How does a helical binder grip a surface that is part greasy and part charged? This site, on a Cyanovirin-N domain-containing protein from Claviceps, mixes aromatic and aliphatic side chains with acids, bases and loop backbone. Covering its nonpolar parts can pay, provided any polar group buried along the way finds a partner.

The target sequence is: MHALSLLALLLPFVAADKHRQCDCMSWTQKSGWIHNPDLTHWVCHVYYKEVHYQSRFDKDTGRCVVDGDWKIKGQDWEDACVREGQAGYLLLDDQGNHADLKSYKVDAATGDCKY

The starting minibinder, 94 residues long, is: SKEELKKELEELYNEVKKEAKKALKTGDFKAYFKWLKEKAKKASKKVKKLLEAYIKILEKAAKEAKSPADYKYLVKREYLRFLVKILQEIQKLN

The predicted pose of the binder on its target:
Amino acid sequence: MHALSLLALLLPFVAADKHRQCDCMSWTQKSGWIHNPDLTHWVCHVYYKEVHYQSRFDKDTGRCVVDGDWKIKGQDWEDACVREGQAGYLLLDDQGNHADLKSYKVDAATGDCKY
Amino acid sequence: SKEELKKELEELYNEVKKEAKKALKTGDFKAYFKWLKEKAKKASKKVKKLLEAYIKILEKAAKEAKSPADYKYLVKREYLRFLVKILQEIQKLN
Repeated sequence: MHALSLLALLLPFVAADKHRQCDCMSWTQKSGWIHNPDLTHWVCHVYYKEVHYQSRFDKDTGRCVVDGDWKIKGQDWEDACVREGQAGYLLLDDQGNHADLKSYKVDAATGDCKY
Repeated sequence: SKEELKKELEELYNEVKKEAKKALKTGDFKAYFKWLKEKAKKASKKVKKLLEAYIKILEKAAKEAKSPADYKYLVKREYLRFLVKILQEIQKLN
């Protein structure tokens, strides 16, 4: 509840519609709210790369980055973090193949985007 | 036998990885779907069940996809999940 209230206070910040960099934040009872580079990698590689060819995951920053004229819609990014995080995601290696034999889930997620 | 099933699953893993990547690269998902159905017809009972479940997921994805790009995303998501599922089944045989 407290984290969701903090997220609501950030809505004007997310209301900037177009961004060049985004990551997913996620919540579980064990972790609390954290930046989740593994979920970000999954959303970036599996969802965004297939619908927008200019996105790439930057493992040094843990963010999905777009290099061309296209920009990430913040709400679409947040919706993807929620959808993929709650449905289950895989850890990916540098080539976009699964990195282990596990599926991971989070209880909540949000987007965190920067221009 | 257990060894025959393990070998069948290992071959399936490699074949699915190859055929899914080809489908994603070419956009020929109809060929991929036909290949999956033919593979399921010839598969052992256990492997057939895995393939039929996967095929049902892909059939649902085809109906729900909002665009060709959306369908490509759904296929990519599900093939990666299926590869992990196959490896999990192999692990159960060890």

All structures and binding effects here are computed, and none has been measured. The binder meets the target mainly through its fourth helix. Every mutation is in the binder, and each variant is built on and compared with the incumbent, the best design so far.

Is the variant with Tyr73 to Ile and Gln91 to Trp predicted to bind more strongly than the starting design? No, it appears to bind far more weakly, with no reliable placement on the target. Tyr73 lies against target Val46, Tyr47 and Glu84 and hydrogen-bonds to Arg83 and Glu84, bonds that Ile cannot make. Gln91 only grazes target Leu101. Either mutation could be responsible.

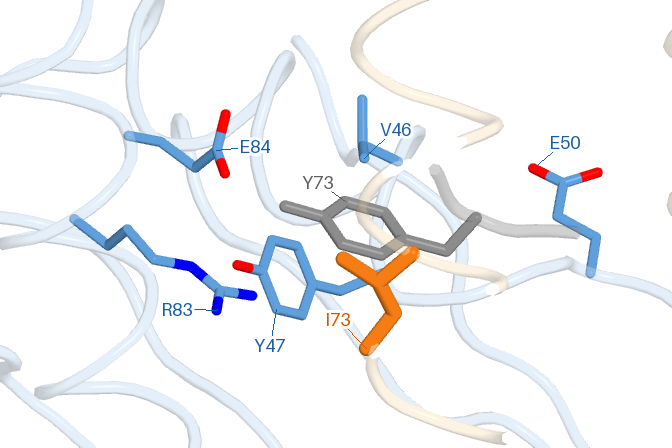
Tyr73 to Ile near target Val46, Tyr47, Arg83 and Glu84, with the old side chain gray, the new one orange and target residues blue. Only one of the repeated predictions is pictured each time, with dashes for its possible hydrogen bonds; the description keeps to bonds found in a majority of the models.

Is Lys45 to Pro predicted to strengthen or weaken binding? It is predicted to strengthen it, and this variant becomes the incumbent. Neither side chain at this third-helix position keeps contact with the target, so the contacts do not explain the gain.

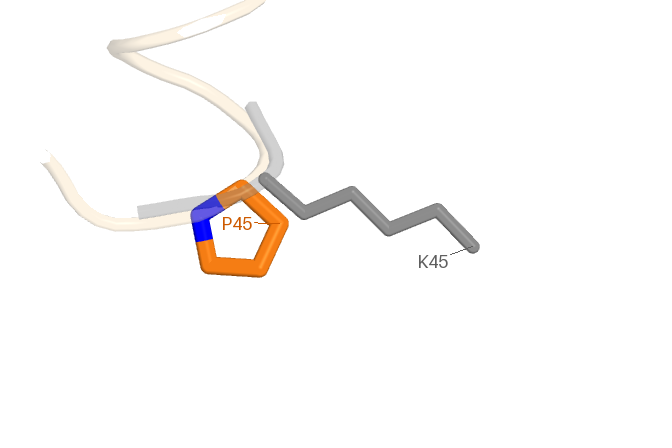
Lys45 to Pro, with no target residue close enough to draw.

What happens to binding in the Leu83 to Phe variant? It likely falls sharply, and no convincing complex emerges. Leu83 rests against target His98 in a loop, where a larger, rigid ring may not fit.

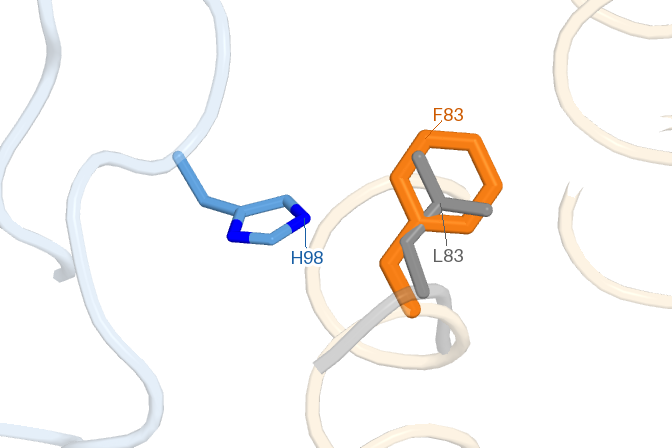
Leu83 to Phe, overlaid on the earlier design's pose beside target His98.

Does the Arg81 to Phe variant bind more tightly than the incumbent? Yes, it is predicted to, and Phe81 is kept. Arg81 hydrogen-bonds to the backbone of target Gly88, whereas Phe nestles against Trp42, Tyr89 and Leu90, a nonpolar patch that plausibly suits a ring better than a charge. Binder Arg77 takes over the Gly88 bond, forms a salt bridge with target Glu84 and leaves Val46.

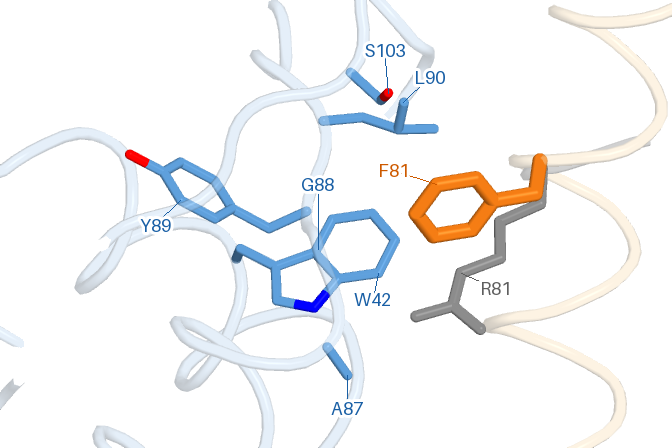
Arg81 to Phe among target Trp42, Gly88, Tyr89 and Leu90.

What is the net effect of Val84 to Ala? A large predicted loss in binding. Val84 sits against target Leu90, His98 and Leu101, which Ala scarcely reaches, and binder Leu83 also loses its hold on His98. The smaller side chain probably leaves a gap in the packing.

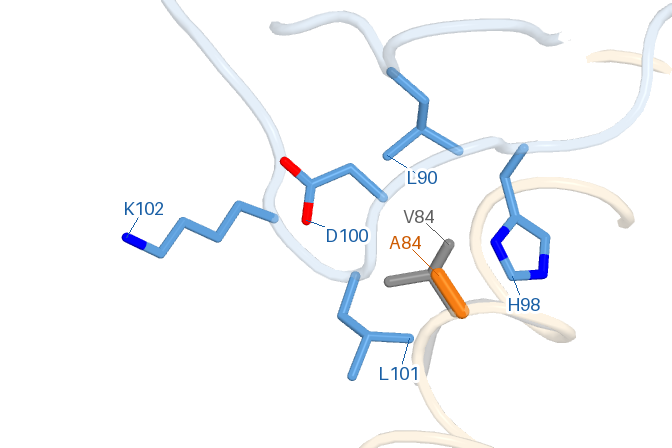
Val84 to Ala beside target Leu90, His98 and Leu101.

Is the Tyr73 to Gln variant predicted to bind more strongly? No, it appears far weaker and has no dependable pose. Gln can hydrogen-bond, but it probably cannot both cover target Val46 and Tyr47 and reach Arg83 and Glu84, as the tyrosine does.

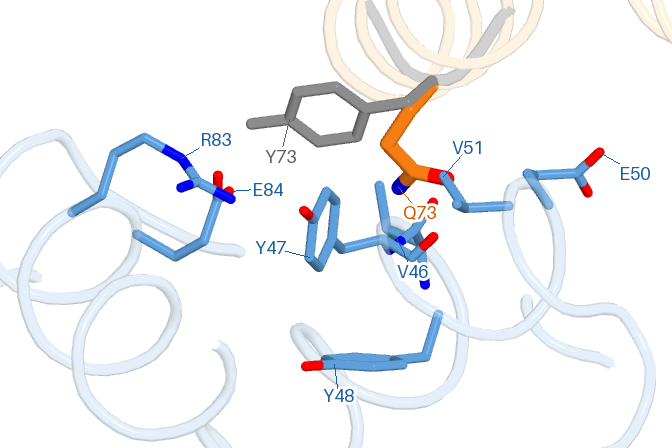
Tyr73 to Gln, overlaid on the earlier design's pose near target Val46, Tyr47, Arg83 and Glu84.

Are Lys48 to Arg and Tyr71 to Glu together predicted to strengthen or weaken binding? They are predicted to strengthen it, and both carry forward. Neither position engages the target steadily before or after, and binder Arg77 loses its bond to target Gly88, so the contacts offer no reason for the gain.

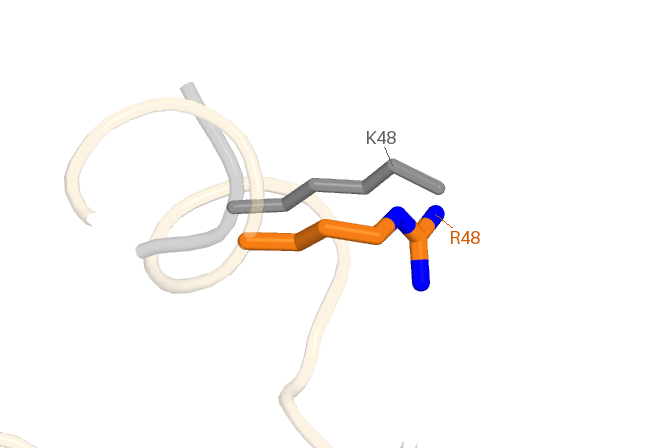
Lys48 to Arg, with no target residue near enough to show.

What happens to binding with Ala69 to Leu and Arg77 to Ile? It likely drops steeply, leaving the binder's placement uncertain. Ala69 just brushes target Glu50 and Val51, while Arg77 lies on Trp42 and pairs with Glu84. Ile cannot form that salt bridge, though crowding by Leu69 could also contribute.

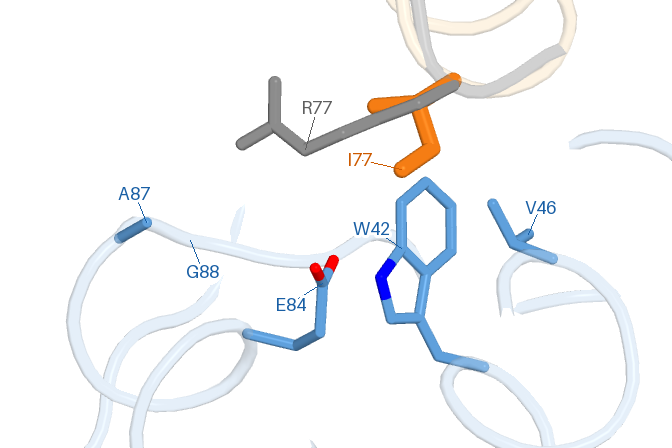
Arg77 to Ile, overlaid on the earlier design's pose near target Trp42, Val46 and Glu84.

Does the variant with Tyr73 to Arg, Phe81 to Thr, Leu83 to Val and Val84 to Asp bind more tightly than the incumbent? No, predicted binding is far weaker, without a credible pose. Two rings leave the interface, the side chain on target His98 shortens, and an acid replaces the valine against target Leu90 and Leu101. Their separate effects cannot be told apart.

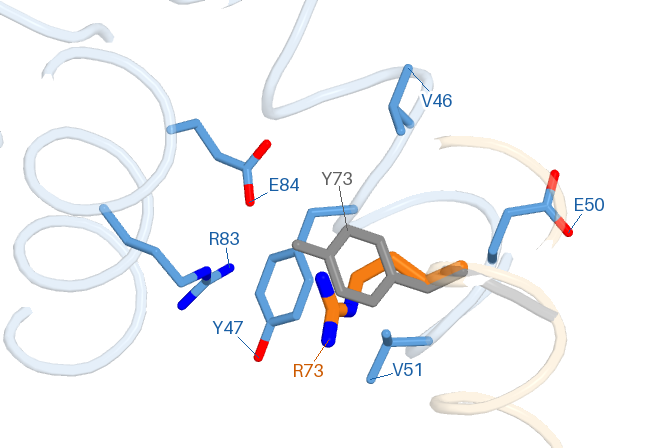
Tyr73 to Arg, overlaid on the earlier design's pose near target Tyr47, Glu50, Arg83 and Glu84.

What is the net effect of Phe81 to Ser? A large predicted loss in binding, with no trustworthy complex. Ser is probably too small and polar to cover target Trp42, Tyr89 and Leu90, and too short to reach the Gly88 backbone as the original Arg does.

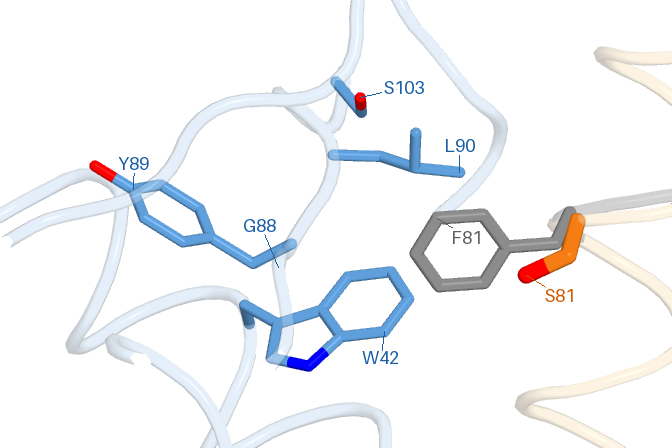
Phe81 to Ser, overlaid on the earlier design's pose beside target Trp42, Gly88, Tyr89 and Leu90.

Is the variant with Lys21 to Gln, Lys34 to Glu, Ile57 to Lys and Ile90 to Val predicted to bind more strongly? Yes, it appears to, and it becomes the incumbent. Position 21 skims target Asn97 with either side chain, and the others make no lasting target contact. Binder Arg77 regains its bond to the target's Gly88 backbone, which may help, but no single mutation can be credited.

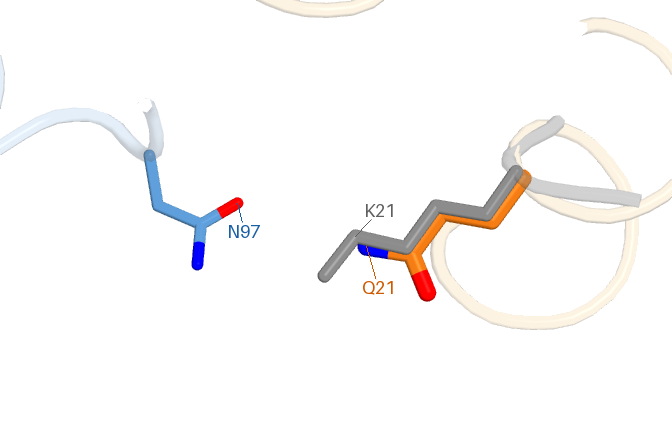
Lys21 to Gln beside target Asn97.

Is Phe81 to Leu predicted to strengthen or weaken binding? It is predicted to weaken it. Leu keeps target Leu90 but loses Trp42 and Tyr89, while binder Arg77 settles against target Val46. Being nonpolar seems insufficient here, and the breadth of the ring probably matters.

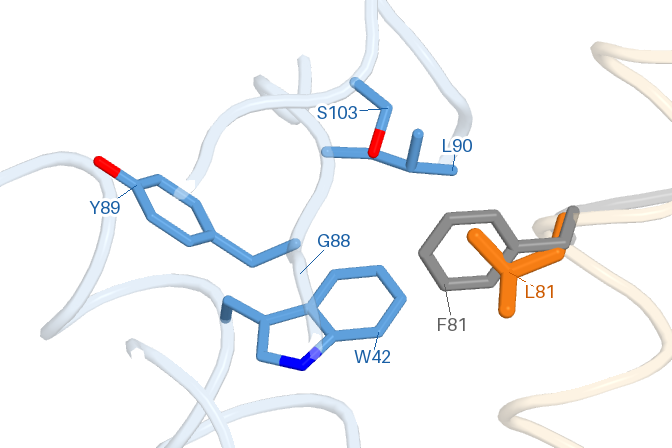
Phe81 to Leu near target Trp42, Tyr89 and Leu90.

What happens to binding with Tyr13 to Gln, Lys72 to Gln, Arg77 to Gln and Val84 to Ile? It likely goes down a long way, and the pose becomes unreliable. The variant gives up the ring that packs against and hydrogen-bonds to target His98, along with the charges paired with Glu50 and Glu84. Ile84 also adds bulk beside target Leu90 and Leu101. Any of these could contribute.

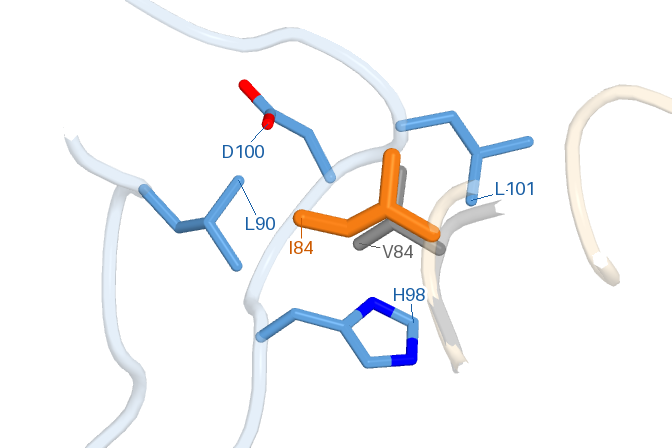
Val84 to Ile, overlaid on the earlier design's pose among target Leu90, His98 and Leu101.

Does the Leu87 to Ala variant bind more tightly than the incumbent? No, predicted binding is essentially unchanged, and Leu87 stays. Ala still touches target Leu101, which suggests that the rest of the leucine adds little.

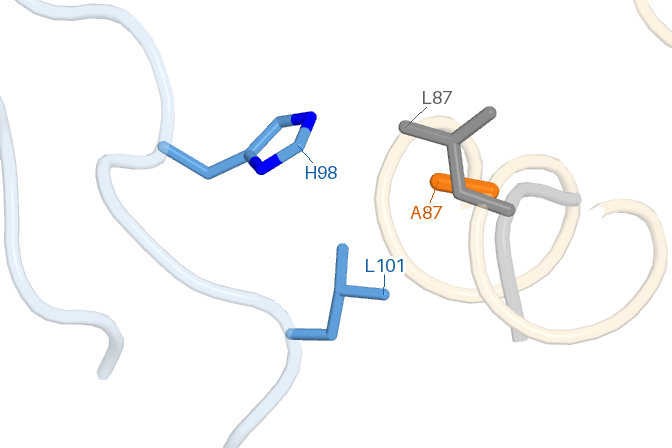
Leu87 to Ala near target His98 and Leu101.

What is the net effect of Ala69 to Met, Lys76 to Glu, Arg77 to Gln and Phe81 to Asn? A large predicted loss in binding, with no settled pose. Lys76 hydrogen-bonds to the side chain and backbone of target His45 and pairs with Glu50, which Glu would be expected to repel. The Arg77 charge and Phe81 ring also go, and position 69 grows at the edge of the site, so no one cause stands alone.

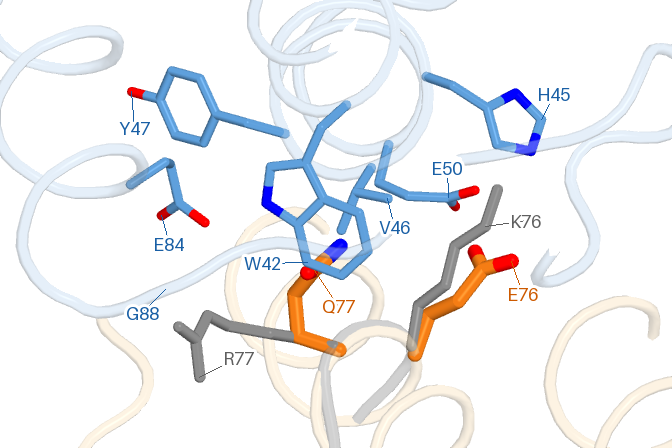
Lys76 to Glu and Arg77 to Gln, overlaid on the earlier design's pose near target Trp42, His45, Glu50 and Glu84.

Is the Leu80 to Ile variant predicted to bind more strongly? No, it appears to bind more weakly. Ile keeps target Trp42 and adds Leu90, and binder Arg77 picks up target Val46, so the contacts do not account for the loss. Branching next to the backbone may suit this helix less well.

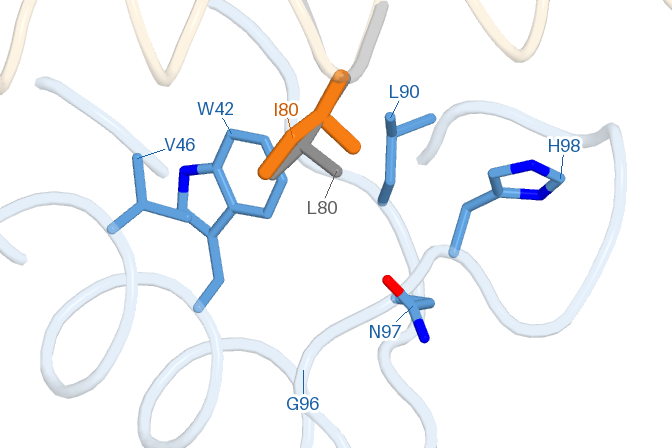
Leu80 to Ile near target Trp42, Val46 and Leu90.

Are Leu80 to Tyr and Phe81 to Arg together predicted to strengthen or weaken binding? They are predicted to weaken it greatly. Tyr80 reaches beyond target Trp42 to Val46, Leu92 and Asn97 and hydrogen-bonds to His45 and the Gly96 backbone. Arg81, however, trades the aromatic packing for its old bond to target Gly88. Binder Lys76 loses its bond to the target's His45 side chain, and binder Arg77 leaves target Trp42 and Gly88 and sits near the like-charged Arg83. The new contacts seem not to repay those displaced.

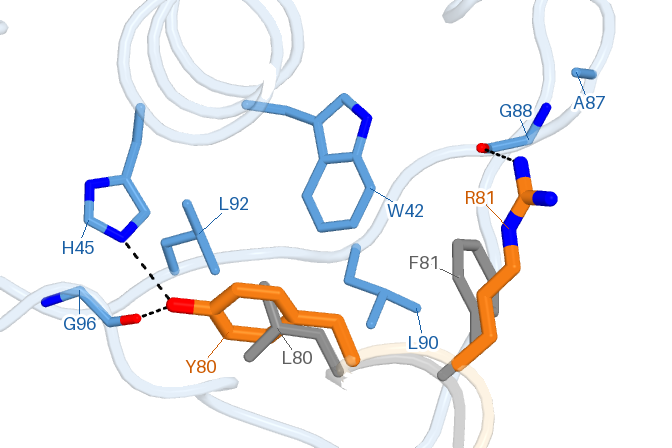
Leu80 to Tyr and Phe81 to Arg among target Trp42, His45, Gly88, Leu90 and Gly96.

The best design overall carries Lys21 to Gln, Lys34 to Glu, Lys45 to Pro, Lys48 to Arg, Ile57 to Lys, Tyr71 to Glu, Arg81 to Phe and Ile90 to Val. It is predicted to bind far better than the start, through a confidently modelled interface.

Its sequence is: SKEELKKELEELYNEVKKEAQKALKTGDFKAYFEWLKEKAKKASPKVRKLLEAYIKKLEKAAKEAKSPADEKYLVKREYLFFLVKILQEVQKLN

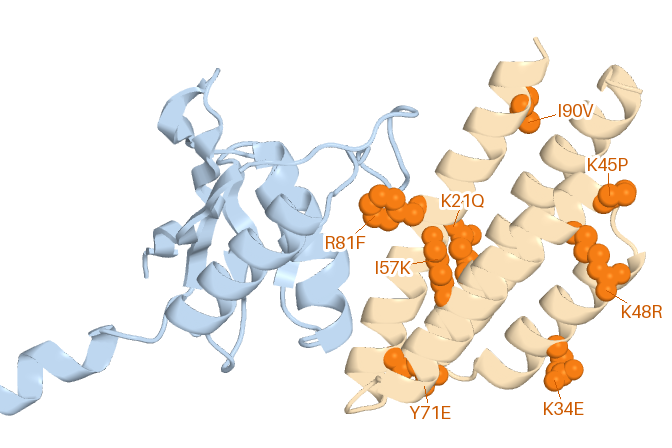
The final complex, with the target pale blue, the binder pale orange and side chains that differ from the start as orange spheres.

What does this target want from a binder? The predictions favor a closely fitted nonpolar face on the fourth helix: Phe81 over target Trp42, Tyr89 and Leu90, Val84 against Leu90, His98 and Leu101, and leucines at 80 and 83 on target Trp42 and His98. Binder Tyr73 seems to need both its ring and its hydroxyl, while position 87 tolerates Ala.

The favored design also sets Lys72 and Lys76 against target Glu50, Arg77 against Glu84, and Tyr13 on His98, although these are changed only alongside other mutations. Binder Gln88, which bonds to the target's Leu101 backbone, is untested. The predictions argue against shrinking positions 81 or 84, putting Phe at 83 or Ile at 80, and treating added contacts as proof of a better fit.